# Designing a minibinder for a Rufibacter STAS/SEC14 domain-containing protein

The target is a STAS/SEC14 domain-containing protein from Rufibacter.

Target sequence: MRLEAKNSFDRTFYVVEHNQGLGVIDTLWYGYASQQDLKNACGLGLEVLEKSTCAYKLNDNSQLSGPWSDAVGWLEKEWLPRAMQAGLRYLAHVANRHSYGEVAGEVLRISQIGEQLEYCMFYSREEALAWLKSCQERDRKTALSYSAK

Starting binder: MKLSKAEKKRIRKLLIKQAKKTEREFDKELLAIYQMKADGADPEVVNAALRKLDKKMRKSAKFFVKEFRRYD

Computed backbone of the complex, before any changes:
Amino acid sequence: MRLEAKNSFDRTFYVVEHNQGLGVIDTLWYGYASQQDLKNACGLGLEVLEKSTCAYKLNDNSQLSGPWSDAVGWLEKEWLPRAMQAGLRYLAHVANRHSYGEVAGEVLRISQIGEQLEYCMFYSREEALAWLKSCQERDRKTALSYSAK
Amino acid sequence: MKLSKAEKKRIRKLLIKQAKKTEREFDKELLAIYQMKADGADPEVVNAALRKLDKKMRKSAKFFVKEFRRYD
């Protein structure tokens, strides 16, 4: 399942996909978006989370130019309860240095999102995916241990 | 000279509030540029306005990241 959103400049600013090969919800953000555009895009992300019930999400802000930390209050109140109900447990945030994606990452870390999910910040997709893979392996080992006795 | 964990947490909350206020002003600037495009402004004029806003936002983000790290 893959969804996109376009901004008022008719440019794709958001892509979300359940990547079944990697076992993650992969979200990428590009360029500029208004606060309302960001909230609408997060709604599309919830649709993918709810249909997949995937516990592992990559949030890639490395190509995002505009601000979005003001939306974190809405994310705490409206987005987070639904995401957790859908089964989300791990959130990897990829930021570009000296961008509002990095500011948003710091705000997320100290918010209810960072407190209630296992949350890590990275500066590359490769490191973020490696961390998510380690979370998957830990969960697989835990499930096998429970089944064994 | 040394700040407690509670004092650092309070300062970080104030920094978040300040960042949100600054971001709302940038959002207003972005929406004004959207309106320029909708009004039929030359694409070059719209793109120049976006580049100016991008420079402001990058400078602001650098400041806030530095401040968040200072009180981490």
């Amino acid at each position: 399942m893959r969804l996109e959103a376009k901004n008022s400049f008719d440019r794709t600013f958001y892509v979300v996909e359940h990547n079944q090969g990697l076992g993650v919800i992969d979200t990428l953000w590009y360029g500029y978006a208004s606060q309302q555009d960001l909230k609408n895009a997060c709604g599309l992300g919830l649709e993918v989370l709810e249909k997949s019930t995937c516990a592992y999400k990559l949030n890639d802000n490395s190509q995002l130019s505009g601000p979005w930390s003001d939306a974190v209050g809405w994310l705490e109140k409206e987005w987070l309860p639904r995401a957790m109900q859908a089964g989300l447990r791990y959130l990897a945030h990829v930021a570009n240095r000296h961008s509002y994606g990095e500011v948003a990452g710091e705000v997320l870390r100290i918010s209810q999102i960072g407190e209630q999910l296992e949350y890590c910040m990275f500066y590359s997709r490769e490191e973020a995916l490696a961390w998510l893979k380690s979370c998957q392996e830990r969960d697989r080992k835990t499930a096998l241990s429970y089944s064994a006795k | 000279m040394k700040l407690s964990k509670a004092e650092k947490k309070r300062i970080r909350k104030l920094l978040i509030k300040q960042a949100k206020k600054t971001e709302r002003e940038f959002d207003k600037e972005l929406l004004a540029i959207y309106q320029m495009k909708a009004d039929g402004a030359d694409p070059e004029v719209v793109n120049a306005a976006l580049r100016k806003l991008d420079k402001k936002m990058r400078k602001s983000a650098k400041f806030f990241v530095k401040e968040f790290r200072r009180y981490d």

All structures and binding effects described here are computed predictions, not laboratory measurements.

## Contacts along both binder helices

What happens when the starting binder, the first incumbent, takes Glu23 to Leu, Tyr34 to Arg and Phe68 to Leu? Glu23 hydrogen-bonds to target Ser69 and Asp70, Tyr34 rests on target Ser8 and Phe9, and Phe68 meets target Glu106.

Prediction: The mutant underperforms in silico and has no reliable pose. Leucine cannot make glutamate's hydrogen bonds, which may contribute.

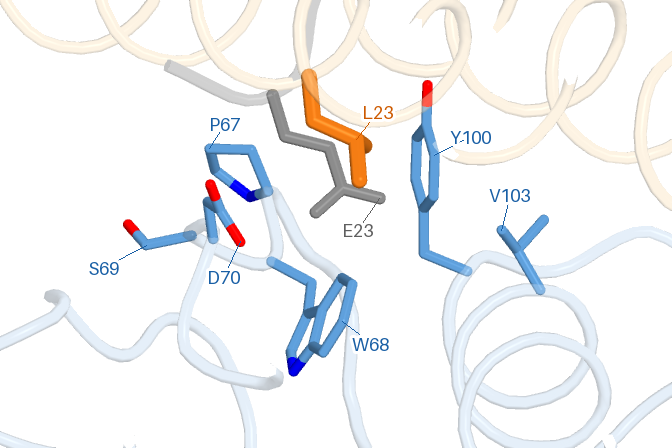
Glu23 to Leu near target Ser69 and Asp70, with the old side chain gray, the new orange and target residues blue. In every panel, a dashed line is a polar contact in that particular model; the text follows the consensus of the predictions, so the two can differ.

How do Asp54 to Leu, Lys62 to Gln and Val65 to Arg fare? Asp54 hydrogen-bonds to target Tyr32, Lys62 touches target His98, and Val65 lies against target Glu102 and Val103.

Prediction: In silico, they underperform by a wide margin, leaving the placement uncertain. A lost hydrogen bond or crowding by arginine could be responsible.

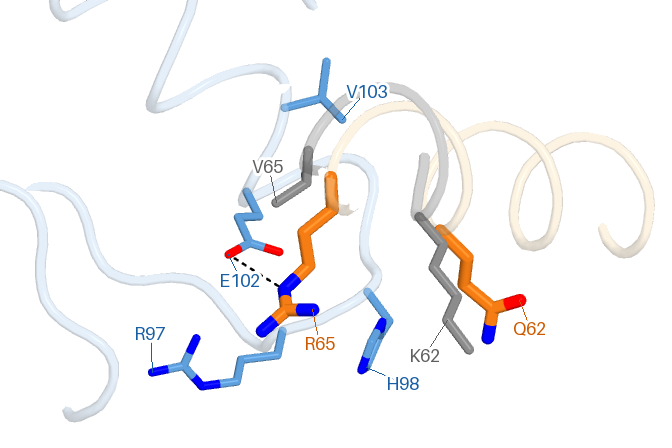
Val65 to Arg and Lys62 to Gln, with target His98, Glu102 and Val103.

What follows from Glu23 to His, Leu50 to Val and Ser60 to Ile? Glu23 bonds to target Ser69 and Asp70, Leu50 contacts target Phe9 and Tyr32, and Ser60 hydrogen-bonds to target Tyr100.

Prediction: The mutant roughly matches the incumbent, which stays. Val50 and Ile60 make little contact, but His23 preserves glutamate's hydrogen bonds, perhaps keeping the helix anchored.

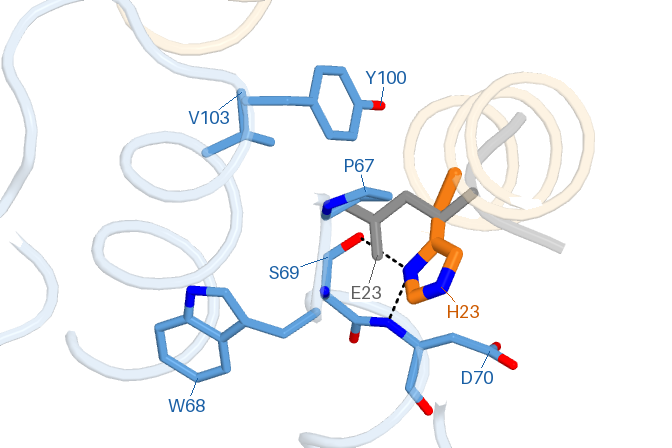
Glu23 to His beside target Trp68, Ser69 and Asp70.

What about Asp27 to Ser, Tyr34 to Phe and Phe68 to Leu? Asp27 hydrogen-bonds to the backbone of target Gln35, while the two rings touch target Ser8, Phe9 and Glu106.

Prediction: This combination underperforms in silico. Without a dependable pose, contacts cannot explain why.

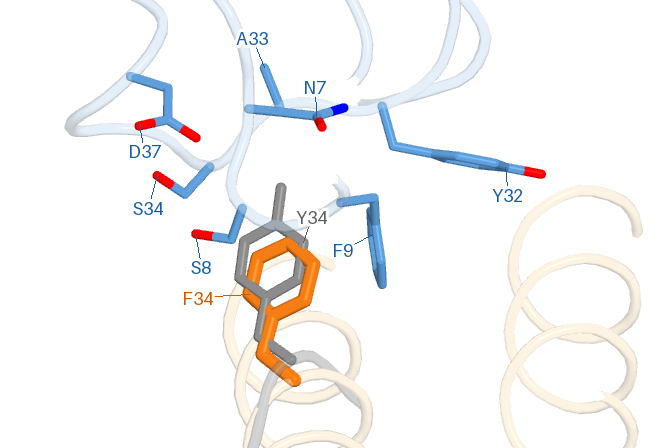
Tyr34 to Phe, laid onto the incumbent's pose, near target Ser8 and Phe9.

## Around target Tyr100 and Val107

How does the binder respond to Ile16 to Thr, Glu23 to Phe and Met57 to Gln? Ile16 contacts target Val107 and Ile110, Glu23 bonds to target Ser69 and Asp70, and Met57 touches target Tyr32, Gly66, Pro67 and Tyr100.

Prediction: The mutant outperforms in silico and becomes the incumbent. Phe23 settles against target Tyr100 and Val103, Thr16 keeps target Val107, and Gln57 has no steady partner. Nonpolar packing may compensate for the lost hydrogen bonds, though no mutation is tested alone.

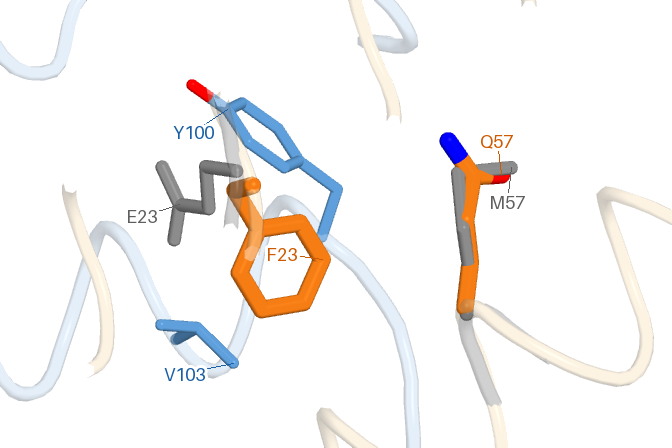
Glu23 to Phe and Met57 to Gln near target Tyr100 and Val103, with the old binder laid onto the new pose.

What comes of Lys20 to Ile, Leu31 to Ala and Phe68 to Leu? Lys20 touches target Ser69, Leu31 has no lasting contact, and Phe68 meets target Glu106, Val107 and Ile110.

Prediction: This mutant far outperforms the incumbent in silico and replaces it. Ile20 reaches target Ser69, Val72 and Val107, Ala31 grazes target Tyr32, and Leu68 retains target Ile110. Binder Lys13 gains a salt bridge to target Glu115. Isoleucine plausibly suits the valines better than charged lysine does, but the gain belongs to the whole set.

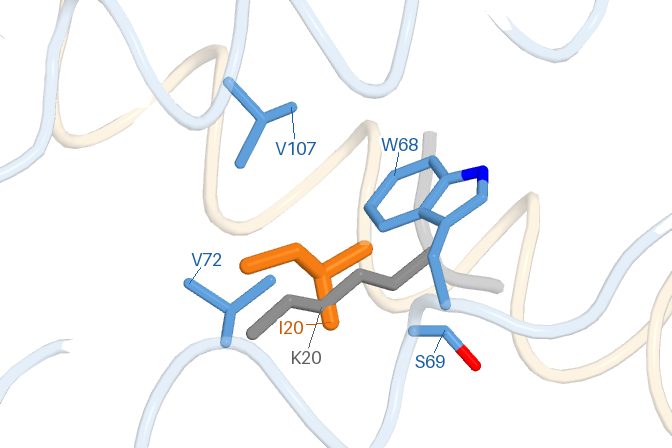
Lys20 to Ile among target Ser69, Val72 and Val107.

## The surface near target Phe9 and Tyr32

What do Leu30 to Phe, Gln57 to Glu and Asp72 to Ser do? Leu30 contacts target Tyr32 and Gly66, Gln57 now touches target Tyr100, and the binder's terminal Asp72 forms a salt bridge with target Arg109.

Prediction: They underperform heavily in silico. Phe30 keeps only target Tyr32, Glu57 skims target Tyr100, and Ser72 hydrogen-bonds to target Arg109. Extra bulk, a poorly placed charge or the lost salt bridge could each matter.

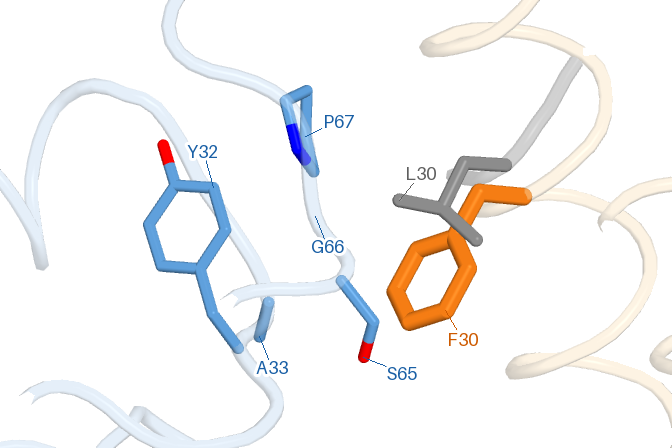
Leu30 to Phe beside target Tyr32 and Gly66.

Where do Thr22 to Gln, Ala32 to Glu and Tyr34 to Arg lead? Of these binder residues, only Tyr34 steadily touches the target, at Phe9 and Tyr32.

Prediction: The mutant greatly underperforms in silico. The pose shifts, Gln22 and Glu32 remain unengaged, and Arg34 retains only target Phe9. That aromatic patch probably prefers a ring to a charge.

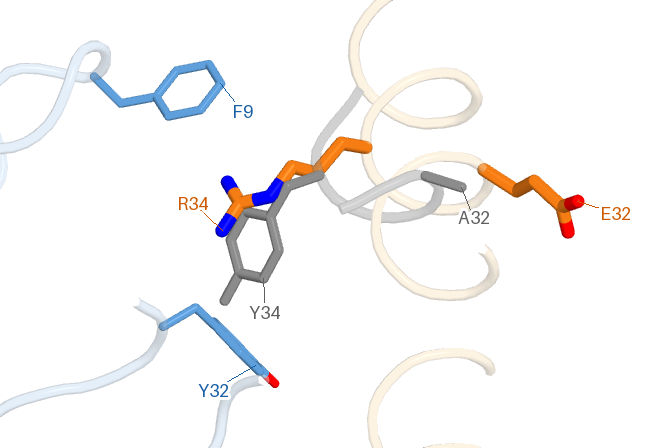
Tyr34 to Arg and Ala32 to Glu, with target Phe9 and Tyr32.

## Along target Gly66 to Asp70

What is the effect of Ile20 to Arg, Phe23 to Ser and Arg24 to Pro? Ile20 contacts target Ser69, Val72 and Val107; Phe23 meets target Trp68, Tyr100 and Val103; Arg24 pairs with target Asp70.

Prediction: In silico, the mutant underperforms severely. The binder moves, Arg20 and Pro24 lack steady contacts, and Ser23 meets target Gln35. Lost packing, a lost salt bridge and proline's tendency to break helices are all plausible causes.

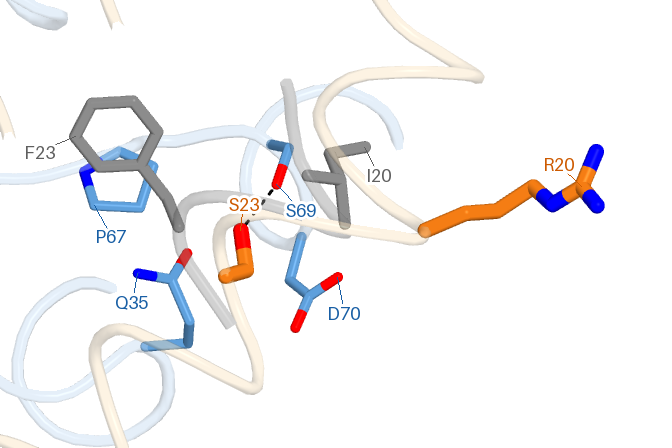
Phe23 to Ser and Ile20 to Arg near target Gln35 and Ser69, with the old binder laid onto the new pose.

How do Lys9 to Ser, Arg12 to Leu and Asp27 to Trp compare? Lys9 pairs with target Glu115, Arg12 touches target Ile110, and Asp27 now hydrogen-bonds to target Trp68, Ser69 and Tyr100.

Prediction: They underperform the incumbent sharply in silico. In a shifted pose, Ser9 and Leu12 disengage and Trp27 lies against target Phe9 and Tyr32. Tryptophan may be too large for aspartate's polar site.

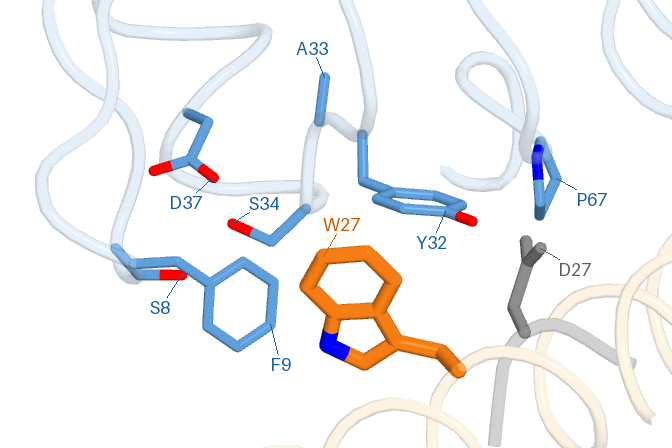
Asp27 to Trp with target Phe9, Tyr32 and Pro67.

What if the mutations are Asp27 to Met, Leu30 to Ile and Ala31 to Val? Asp27 makes those same hydrogen bonds, Leu30 contacts target Tyr32 and Gly66, and Ala31 brushes target Tyr32.

Prediction: The mutant underperforms by a large margin in silico, and no trustworthy pose emerges. Methionine's inability to replace those bonds is one possible reason.

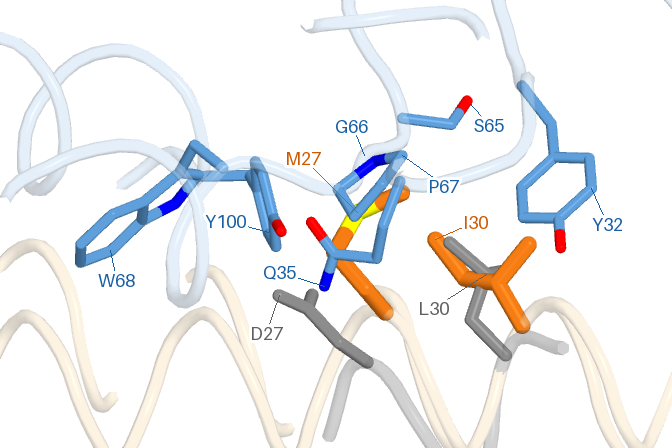
Asp27 to Met and Leu30 to Ile, laid onto the incumbent's pose, near target Tyr32, Pro67 and Trp68.

What results from Phe23 to Glu and Ile33 to Leu? Phe23 lies against target Trp68, Tyr100 and Val103, while Ile33 has no steady partner.

Prediction: The pair outperforms in silico, giving a new incumbent. Glu23 touches target Pro67 and hydrogen-bonds to target Ser69; Leu33 stays unengaged. Binder Phe26 gains target Tyr100 and binder Asp27 bonds to target Tyr32, although the salt bridges to target Glu115 disappear. Restored hydrogen bonding may help, and phenylalanine's earlier success may have owed more to its companion mutations.

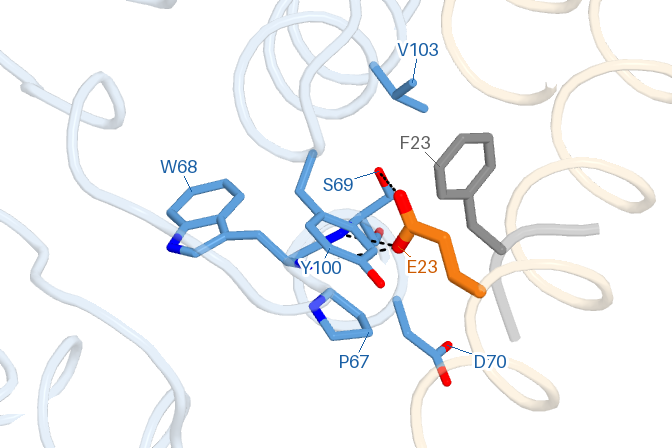
Phe23 to Glu near target Pro67, Ser69 and Tyr100.

## Across target Tyr32, Ser69 and Tyr100

How does a mutant with Arg24 to Asn, Leu30 to Arg and Gln57 to Leu perform? Arg24 pairs with target Asp70, Leu30 contacts target Tyr32 and Tyr100, and Gln57 meets target Ser99 and Tyr100.

Prediction: It greatly underperforms in silico. Asn24 only brushes target Pro67 and Asp70, Arg30 grazes target Ser65 and Gly66, and Leu57 keeps target Tyr100. Losing both the salt bridge and Leu30's packing probably hurts.

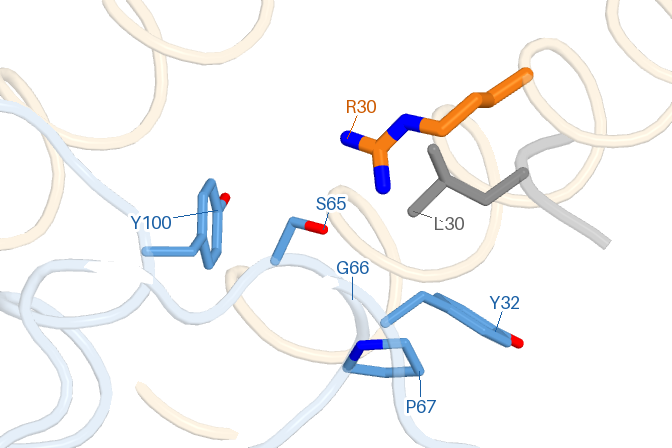
Leu30 to Arg with target Tyr32, Gly66 and Tyr100.

What about Glu23 to Lys, Ala31 to Met and Gln57 to Asn? Glu23 hydrogen-bonds to target Ser69, Ala31 skims target Tyr32, and Gln57 contacts target Ser99 and Tyr100.

Prediction: In silico, this set underperforms heavily. Lys23 bonds to the backbone of target Gly66, Met31 meets target Tyr32, and Asn57 keeps target Tyr100. The new contacts apparently cannot offset the hydrogen bonds lost at binder positions 23 and 27.

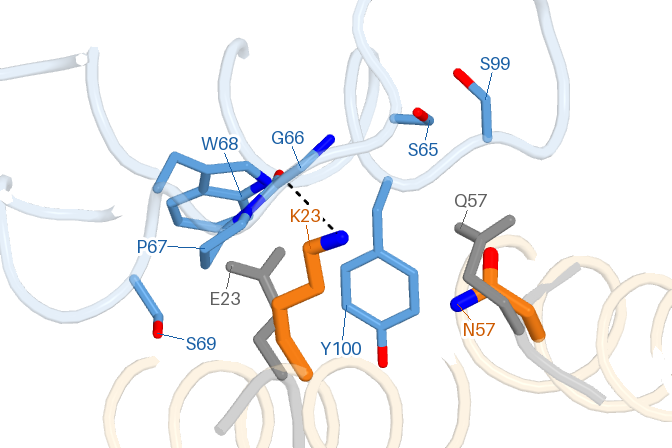
Glu23 to Lys and Gln57 to Asn near target Gly66, Ser69 and Tyr100.

What changes with Thr16 to Val, Ile20 to Lys and Phe26 to Leu? Thr16 touches target Val107, Ile20 now meets target Ser69 and Asp70, and Phe26 leans on target Tyr100.

Prediction: The mutant underperforms in silico. Val16 adds target Ile110 and Lys20 keeps isoleucine's partners, but Leu26 hardly reaches target Tyr100. Lost ring packing is a reasonable suspect, though lysine may also contribute.

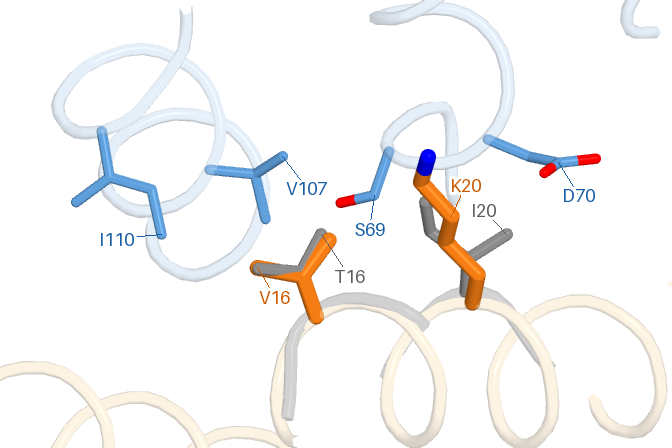
Ile20 to Lys and Thr16 to Val, with target Ser69, Asp70, Val107 and Ile110.

How do Leu30 to Phe and Gln57 to Glu fare as a pair? Leu30 contacts target Tyr32 and Tyr100, and Gln57 touches target Ser99 and Tyr100.

Prediction: They underperform severely in silico, even with binder Asp72 intact. Phe30 retains only target Tyr32, and Glu57 only target Tyr100. Either the ring's shape or the added charge may fit poorly; these mutations are never separated.

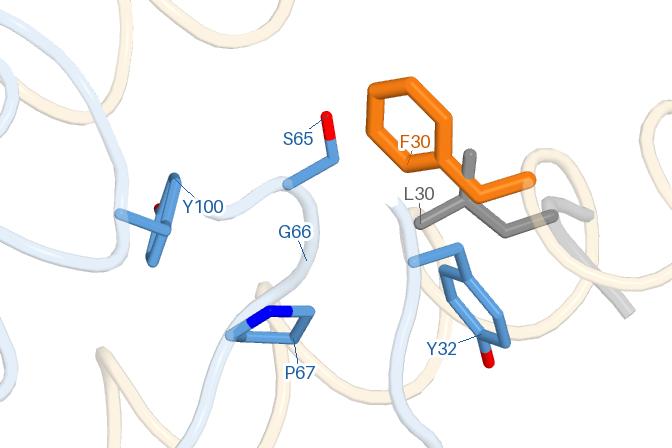
Leu30 to Phe near target Tyr32 and Tyr100.

## What this target wants

The best design comes from the Phe23 to Glu, Ile33 to Leu mutant. It far outperforms the start in silico, with a confidently predicted interface. With Glu23 restored, it carries Ile16 to Thr, Lys20 to Ile, Leu31 to Ala, Ile33 to Leu, Met57 to Gln and Phe68 to Leu.

Final binder: MKLSKAEKKRIRKLLTKQAIKTEREFDKELAALYQMKADGADPEVVNAALRKLDKKQRKSAKFFVKELRRYD

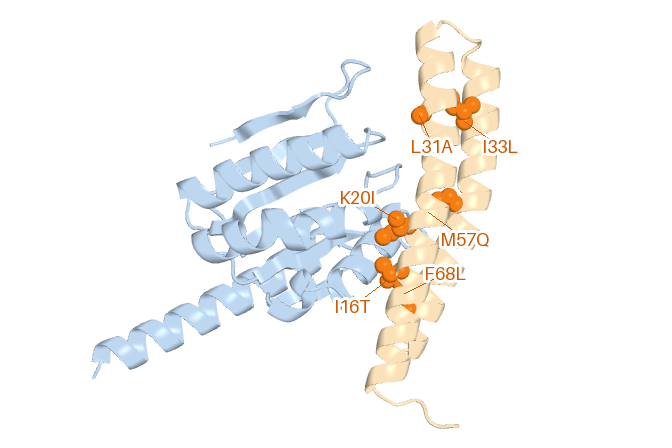
The final complex, with the target pale blue, the binder pale orange and side chains that differ from the start as orange spheres.

Because mutations come in groups, individual preferences are inferences. On the binder's first helix, the predictions favor a polar center: Glu23 hydrogen-bonding to target Ser69, Arg24 pairing with target Asp70, and Asp27 bonding to target Tyr32. Position 23 also accommodates histidine or phenylalanine in some combinations. Around that center, they favor aliphatic Ile20 beside target Ser69, Leu30 against target Tyr32 and Tyr100, and aromatic Phe26 and Tyr34 against target Tyr100 and Phe9, respectively.

On the binder's second helix, the favored design places neutral Gln57 by target Tyr100, compact Val65 by target Val103, and positive Arg69 by target Glu102 and Glu106.

The predictions disfavor binder combinations that put proline at 24, bulky nonpolar residues at 27, positive charge at 20, 23, 30, 34 or 65, or phenylalanine at 30 together with glutamate at 57.